# Substitutions in a minibinder against Kbp

The target was the bacterial potassium binding protein Kbp.

Target sequence: MALADKYGDVLGLAQQLGVKNGNWKEEGGKIHMWGTTDYQLQANQLWDKIKEHPGWENEVVADIKADKKDIFGTYTVASGDTLSKLAKRFYGDAMKYPAIFEANRDVLKDPDKIQVGQTLNIPNP

Starting minibinder: MSLRELIRELRALRREAPGMDGFSLFVPARAILAKVRAARLKPSRRRAIERGVYEILREHQERQ

Predicted structure:
């Protein structure tokens, strides 16, 4: 179970994100994990967590799918977040922050004023 | 945490494991491991609880 200990943060995140119809297994010197997230955002969060581990390419076999395709996902604002940082993170382009702002006009008046704990809809890139 | 309490948690995990997915199962399993490693127990008692947790996880993976 050495790889399960090493990747315990990934397994914990999968539980927190509510991964469905899946499991994990340590076999053949690799940790295998599979399942379905609600949105692609969650699948990407899992992959980002995996890739934080040096050597993951040789240790992890993952098959993570997203169930819903109508939006990229939902995201709860954390300390230090800005819309441009989120756009850079989710779209690879900070200049795309207006798409996030426009999708959340019901709770956002000012693109520069987001608050910790707000849940934002993240539109598809 | 006392040995009795740890044994009680291990028995509960074993009872609940068949109905859990493996991601959900790993959370309480990891919690028991952390508690037993922090407890002031004889090494043989610590190893027994740890072995019990790993057996539950292994059996669950074999069923899947």

Every structure here was a computer model of the two proteins together, so all binding outcomes are predictions rather than measurements.

## Round 1: F to L at position 23, L to Y at position 57

The starting design served as the first baseline. Its F23, in helix 2, nestled against target L11, A14, Q15, V19, G22, N23 and W24, while L57, in helix 3, touched target W24. Together, the substitutions were predicted to weaken binding. The variant had no reliable pose, but leucine may have been too small for the space the phenyl ring filled.

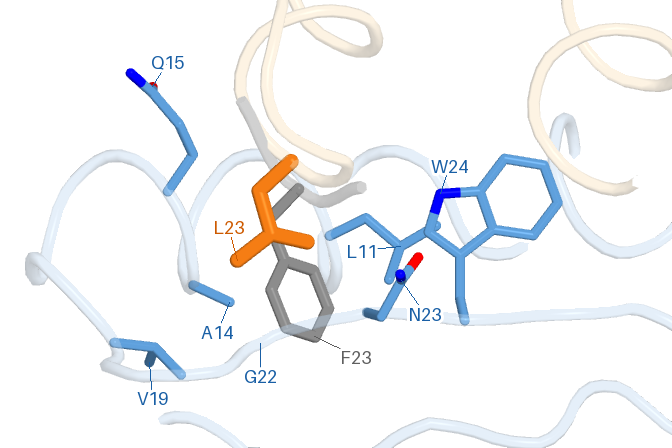
F to L at position 23 near target L11, Q15 and W24, with the old side chain gray, the new one orange and target residues blue. Only one of the repeated predictions is pictured each time, with dashes for its possible hydrogen bonds; only those that persist from model to model count as bonds in the text.

## Round 2: G to A at position 22, F to Y at position 23, L to H at position 57

Binder G22, in helix 2, made a backbone hydrogen bond to target W24, which F23 and L57 also touched. The variant underperformed in silico. Its placement was uncertain, though adding polar groups at two hydrophobic contacts could have been costly.

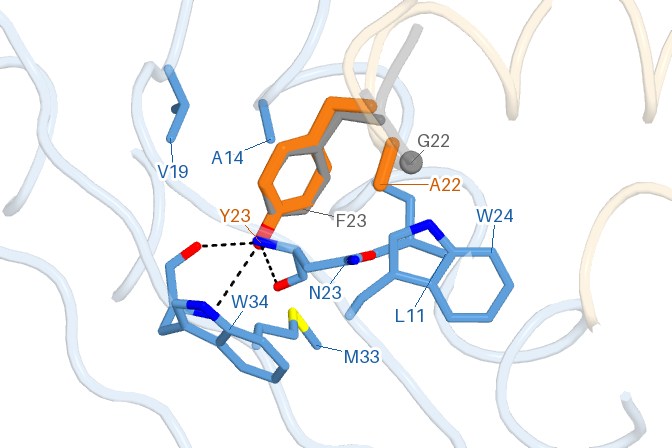
G to A at position 22 and F to Y at position 23, near target L11, N23 and W24.

## Round 3: D to M at position 21, F to R at position 26, R to Y at position 30

The binder's loop residue D21 grazed target G22. In helix 2, F26 lay against target A4, G8, L11 and W24, and R30 hydrogen-bonded to the target's G8 backbone. Predicted binding was sharply reduced, and no dependable complex emerged. One plausible cause was arginine's charge landing on a largely nonpolar patch.

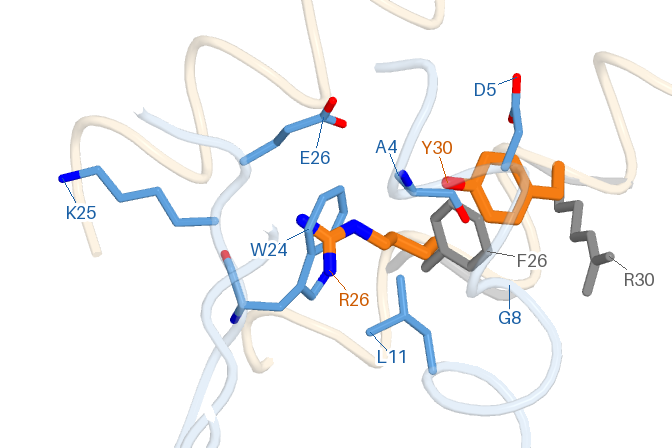
F to R at position 26 and R to Y at position 30, overlaid on the baseline pose near target D5, G8 and W24.

## Round 4: G to W at position 22, F to Y at position 23, F to L at position 26

All three original residues contacted target W24, and both phenylalanines also met target L11. This design was predicted to bind much worse and could not be placed with confidence. Tryptophan may have crowded the close backbone approach at binder position 22, although either neighboring substitution could have contributed.

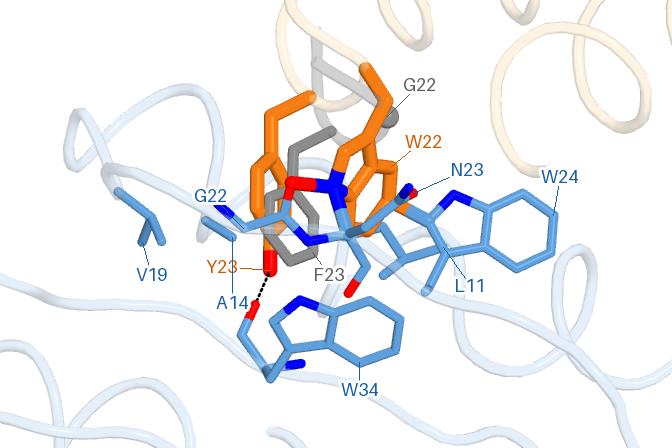
G to W at position 22 and F to Y at position 23, near target G22, N23 and W24.

## Round 5: F to L at position 23, Y to A at position 54

Binder F23 sat between target L11 and W24, and Y54, in helix 3, leaned on target M1. Shrinking both was predicted to be very harmful. The pose was again unreliable. Leucine at 23 had now appeared in two weaker variants, casting suspicion on it without isolating its effect.

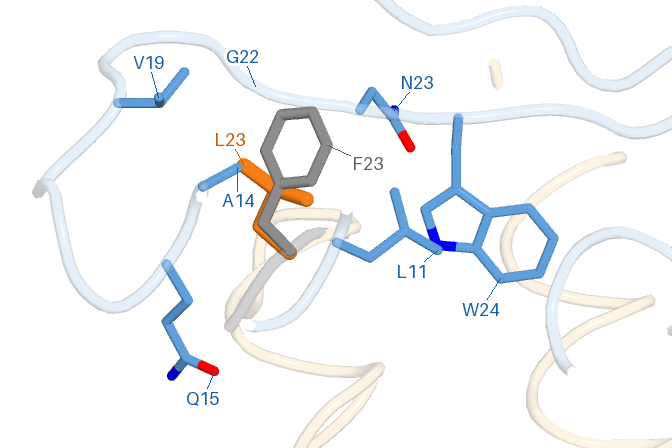
F to L at position 23, near target L11, A14, V19 and W24.

## Round 6: K to G at position 35, R to K at position 45, Y to F at position 54

Binder K35 in helix 2 and R45 in helix 3 had no lasting target contacts, while Y54 touched target M1. The variant underperformed badly in silico and lacked a trustworthy pose. The original contacts did not explain so large a loss.

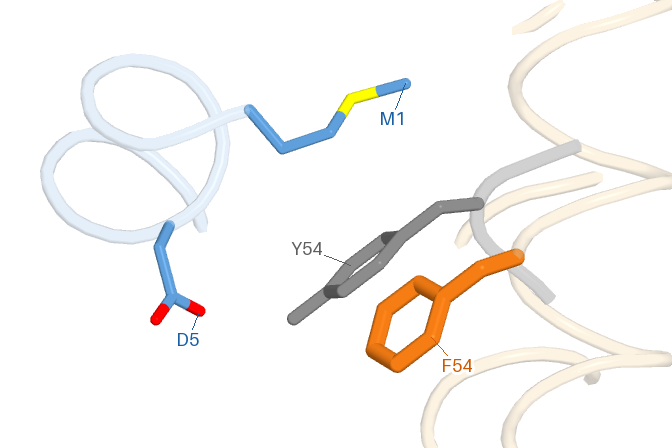
Y to F at position 54, near target M1 and D5.

## Round 7: F to I at position 23, F to Y at position 26, Q to A at position 64

The binder's two phenylalanines shared target L11 and W24, and its terminal Q64 hydrogen-bonded to target N23. The combination was predicted to bind worse. No convincing pose was found, but branched isoleucine probably mimicked a flat ring poorly, and alanine could not supply glutamine's side-chain hydrogen bond.

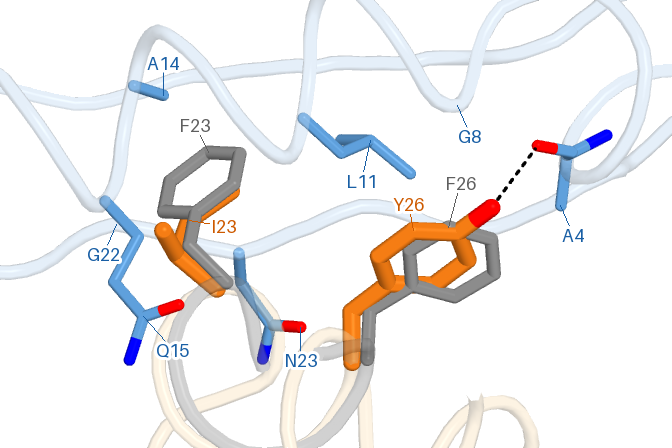
F to I at position 23 and F to Y at position 26, near target G8, L11 and Q15.

## Round 8: D to V at position 21, F to L at position 23, F to E at position 26

Binder D21 only brushed target G22, whereas F23 and F26 covered the surface around target L11 and W24. These substitutions were predicted to weaken binding greatly, leaving the pose unresolved. Removing both rings and putting a carboxylate by that hydrophobic surface was a likely cause.

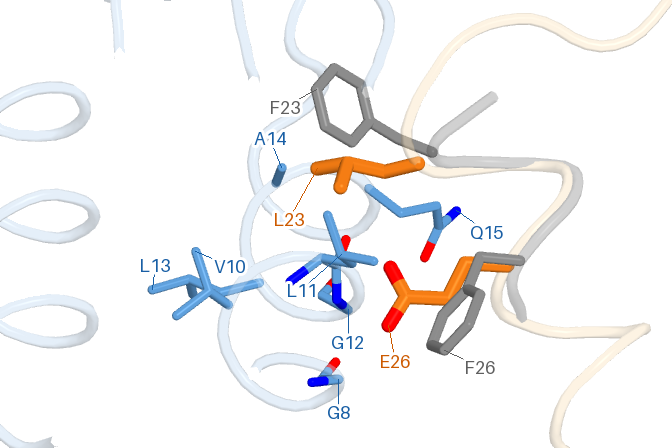
F to L at position 23 and F to E at position 26, overlaid on the baseline pose near target G8, L11 and A14.

## Round 9: P to A at position 28, L to Y at position 57

Binder P28 sat within helix 2 without steady contact with Kbp, and L57 rested on target W24. The variant outperformed the baseline by a wide margin in silico, and both substitutions were carried forward.

Y57 reached target M1 as well as W24. A28 made no steady contact, and binder R30 lost its hold on target G8. The larger ring may have improved packing, while replacing proline, which lacks a backbone NH, may have steadied the helix. The credit could not be divided, but Y57 now looked a less likely culprit in round 1.

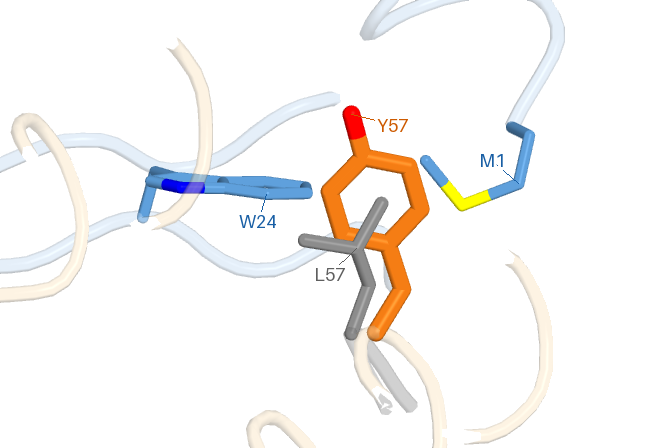
L to Y at position 57, near target M1 and W24.

## Round 10: V to A at position 36, K to S at position 42, Y to A at position 54

Neither binder V36 in helix 2 nor K42 in the following loop held a target contact, while Y54 had lain against target M1. Predicted binding improved, and this became the baseline.

A54 scarcely reached target M1, and A36 and S42 stayed off the interface, so the contacts did not account for the gain. The ring at 54 was apparently dispensable, at least with Y57 present.

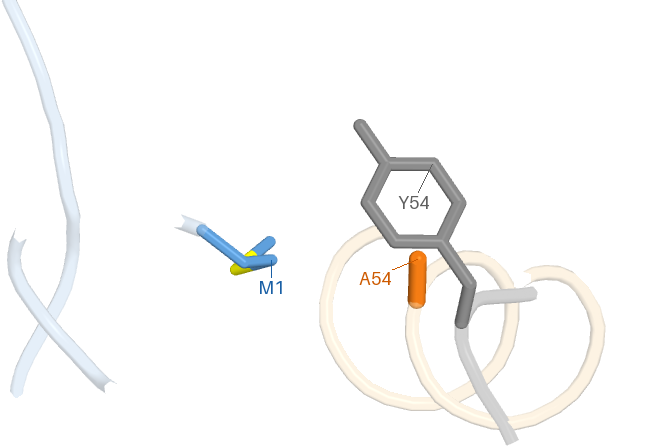
Y to A at position 54, near target M1.

## Round 11: A to G at position 29, K to L at position 35

Binder A29 and K35 both belonged to helix 2, and neither consistently touched the target. The pair was predicted to strengthen binding and joined the baseline.

The new residues made no steady target contacts either. Elsewhere, binder Q61 gained packing against target W24, and F26 lost contact with target A4. The helices may have settled a little differently, making the benefit indirect.

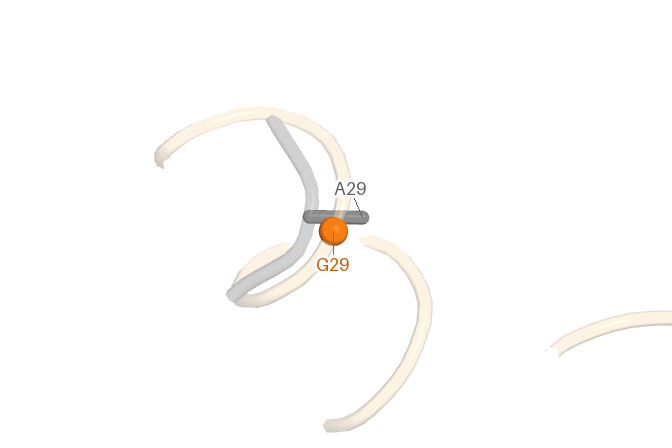
A to G at position 29, with no target residue close enough to show.

## Round 12: S to M at position 24, R to L at position 30, Q to Y at position 61

Binder S24, in helix 2, skimmed target Q15, and R30 by now formed a salt bridge with target D5. In helix 3, Q61 hydrogen-bonded to the target's W24 backbone and packed against W24 and K25. The variant was predicted to bind far worse. It had no credible pose, perhaps because two polar anchors were replaced at once.

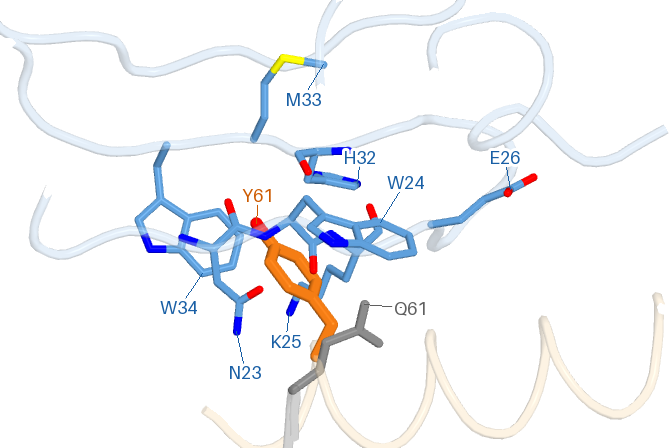
Q to Y at position 61, overlaid on the baseline pose near target N23, W24 and K25.

## Round 13: F to M at position 26, Q to E at position 64

Binder F26 contacted target G8, L11 and W24, while Q64 now hardly touched target N23. Predicted binding fell steeply.

M26 and E64 kept the same partners, and binder R30 regained target G8. However, binder H60 lost a hydrogen bond to target N23, and Q61 stopped packing on target W24. Flexible methionine may have supported this arrangement less well than a rigid ring, though the added charge at 64 could also have mattered.

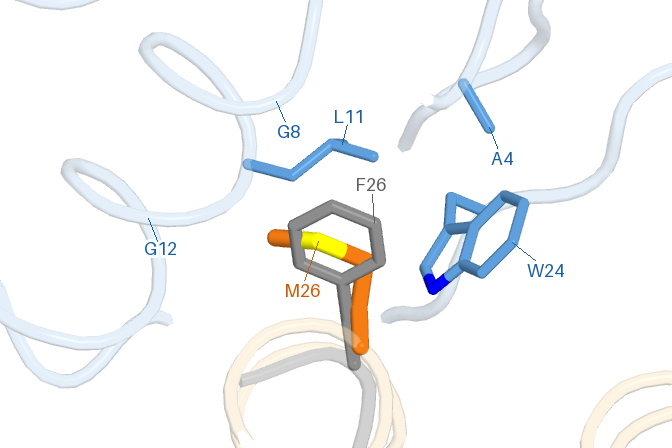
F to M at position 26, near target G8, L11 and W24.

## Round 14: F to Y at position 26, Q to S at position 61

Binder F26 and Q61 both packed on target W24, with Q61 also bonding to its backbone. This pair underperformed the baseline in silico.

Y26 kept the ring's contacts and added target A4, including a hydrogen bond to its backbone. S61 retained only target K25. Serine was probably too short to reach W24, a loss the new bond may not have offset.

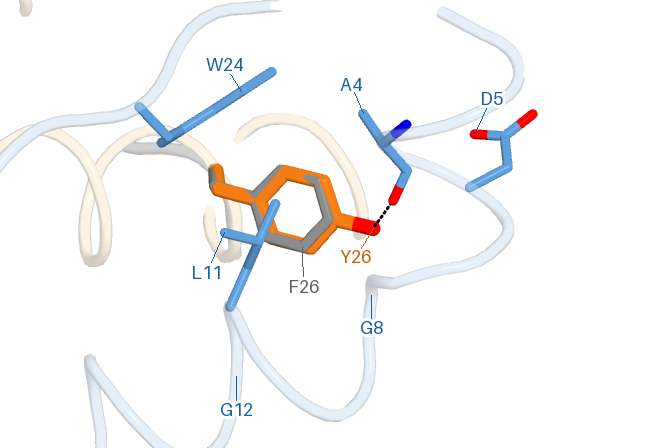
F to Y at position 26, near target A4, G8, L11 and W24.

## Round 15: Y to F at position 57, Q to L at position 61

Binder Y57 now rested on target W24 alone, and Q61 engaged target W24 and K25. The substitutions were predicted to be harmful.

F57 touched target M1 and W24, but L61 kept only K25. Leucine's side chain cannot hydrogen-bond, so the lost link to the W24 backbone seemed the likelier cause, echoing round 14.

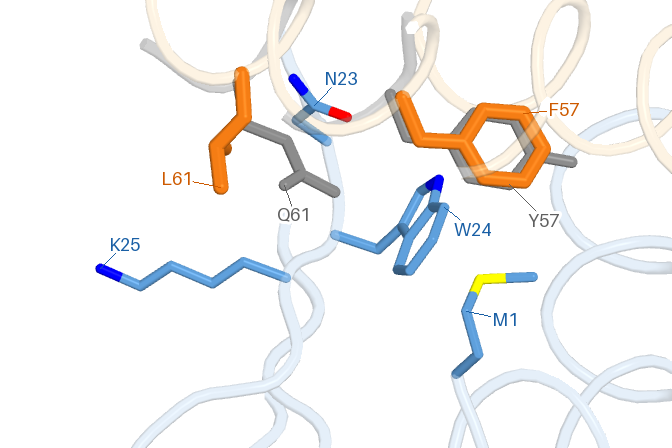
Y to F at position 57 and Q to L at position 61, near target M1, W24 and K25.

## Round 16: F to L at position 26, R to K at position 30, Y to H at position 57

Binder F26 covered target G8, L11 and W24, R30 paired with target D5, and Y57 met target W24. Predicted binding was greatly reduced.

L26 no longer reached target G8, K30 only grazed D5 and G8, and H57 touched M1 and W24. Binder H60 also lost its bond to target N23. Thinner packing and the missing salt bridge probably added up, with lysine preserving arginine's charge but not its geometry.

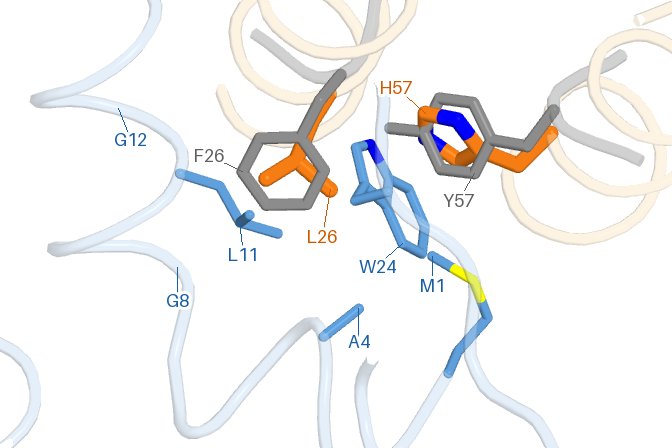
F to L at position 26 and Y to H at position 57, near target M1, G8, L11 and W24.

## Round 17: G to N at position 22, Q to L at position 64

Binder G22 made its backbone hydrogen bond to target W24, and Q64 lightly touched target N23. The variant was predicted to bind worse.

N22 bonded to the backbone of target G22 instead, and both new side chains packed on target N23, which lost its bond to binder H60. A side chain at binder position 22 may have disrupted the close backbone approach, consistent with rounds 2 and 4.

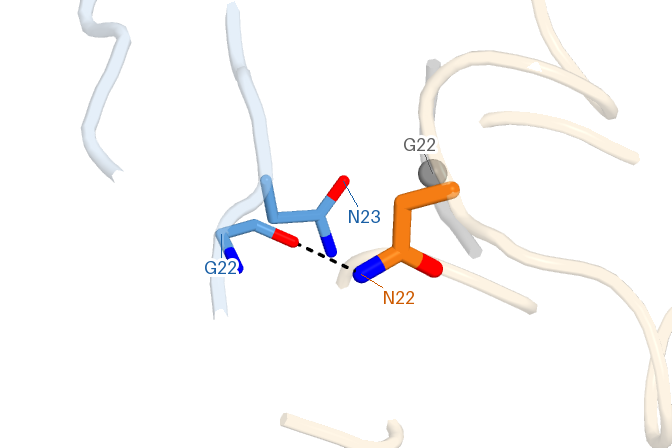
G to N at position 22, near target G22 and N23.

## What Kbp wants from a binder

The best design came from round 11, combining the substitutions of rounds 9, 10 and 11. It had a confidently modeled interface and was predicted to bind far better than the start.

Final minibinder: MSLRELIRELRALRREAPGMDGFSLFVAGRAILALARAARLSPSRRRAIERGVAEIYREHQERQ

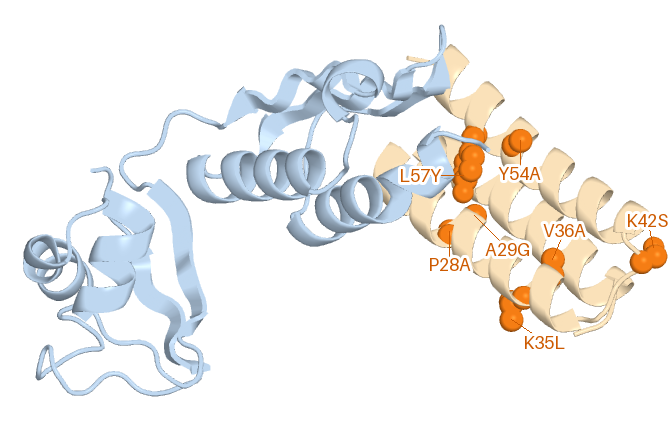
The final complex, with the target pale blue, the binder pale orange and side chains that differ from the start as orange spheres.

Since substitutions always came in groups, preferences at single positions remain inferences. The predictions favored a hydrophobic center around target L11 and W24, with phenylalanine at binder positions 23 and 26 and tyrosine at 57. Binder V27, never varied, added packing on target Q15.

Around that center, they favored well-placed polar links: glycine at 22 for the backbone bond to target W24, arginine at 30 for target D5, and glutamine at 61 for the target's W24 backbone. Binder H60 was also never varied, but its bond to target N23 vanished in three weaker designs.

The predictions argued against replacing either phenylalanine, especially with a charged residue at 26, adding a side chain at 22, or giving up R30 or Q61. Extra contacts did not guarantee a gain, and a large side chain at 54 was unnecessary in the improved designs. Every predicted gain included substitutions away from the interface, among them removal of the proline in helix 2, suggesting that the helices supporting the contacts deserve attention too.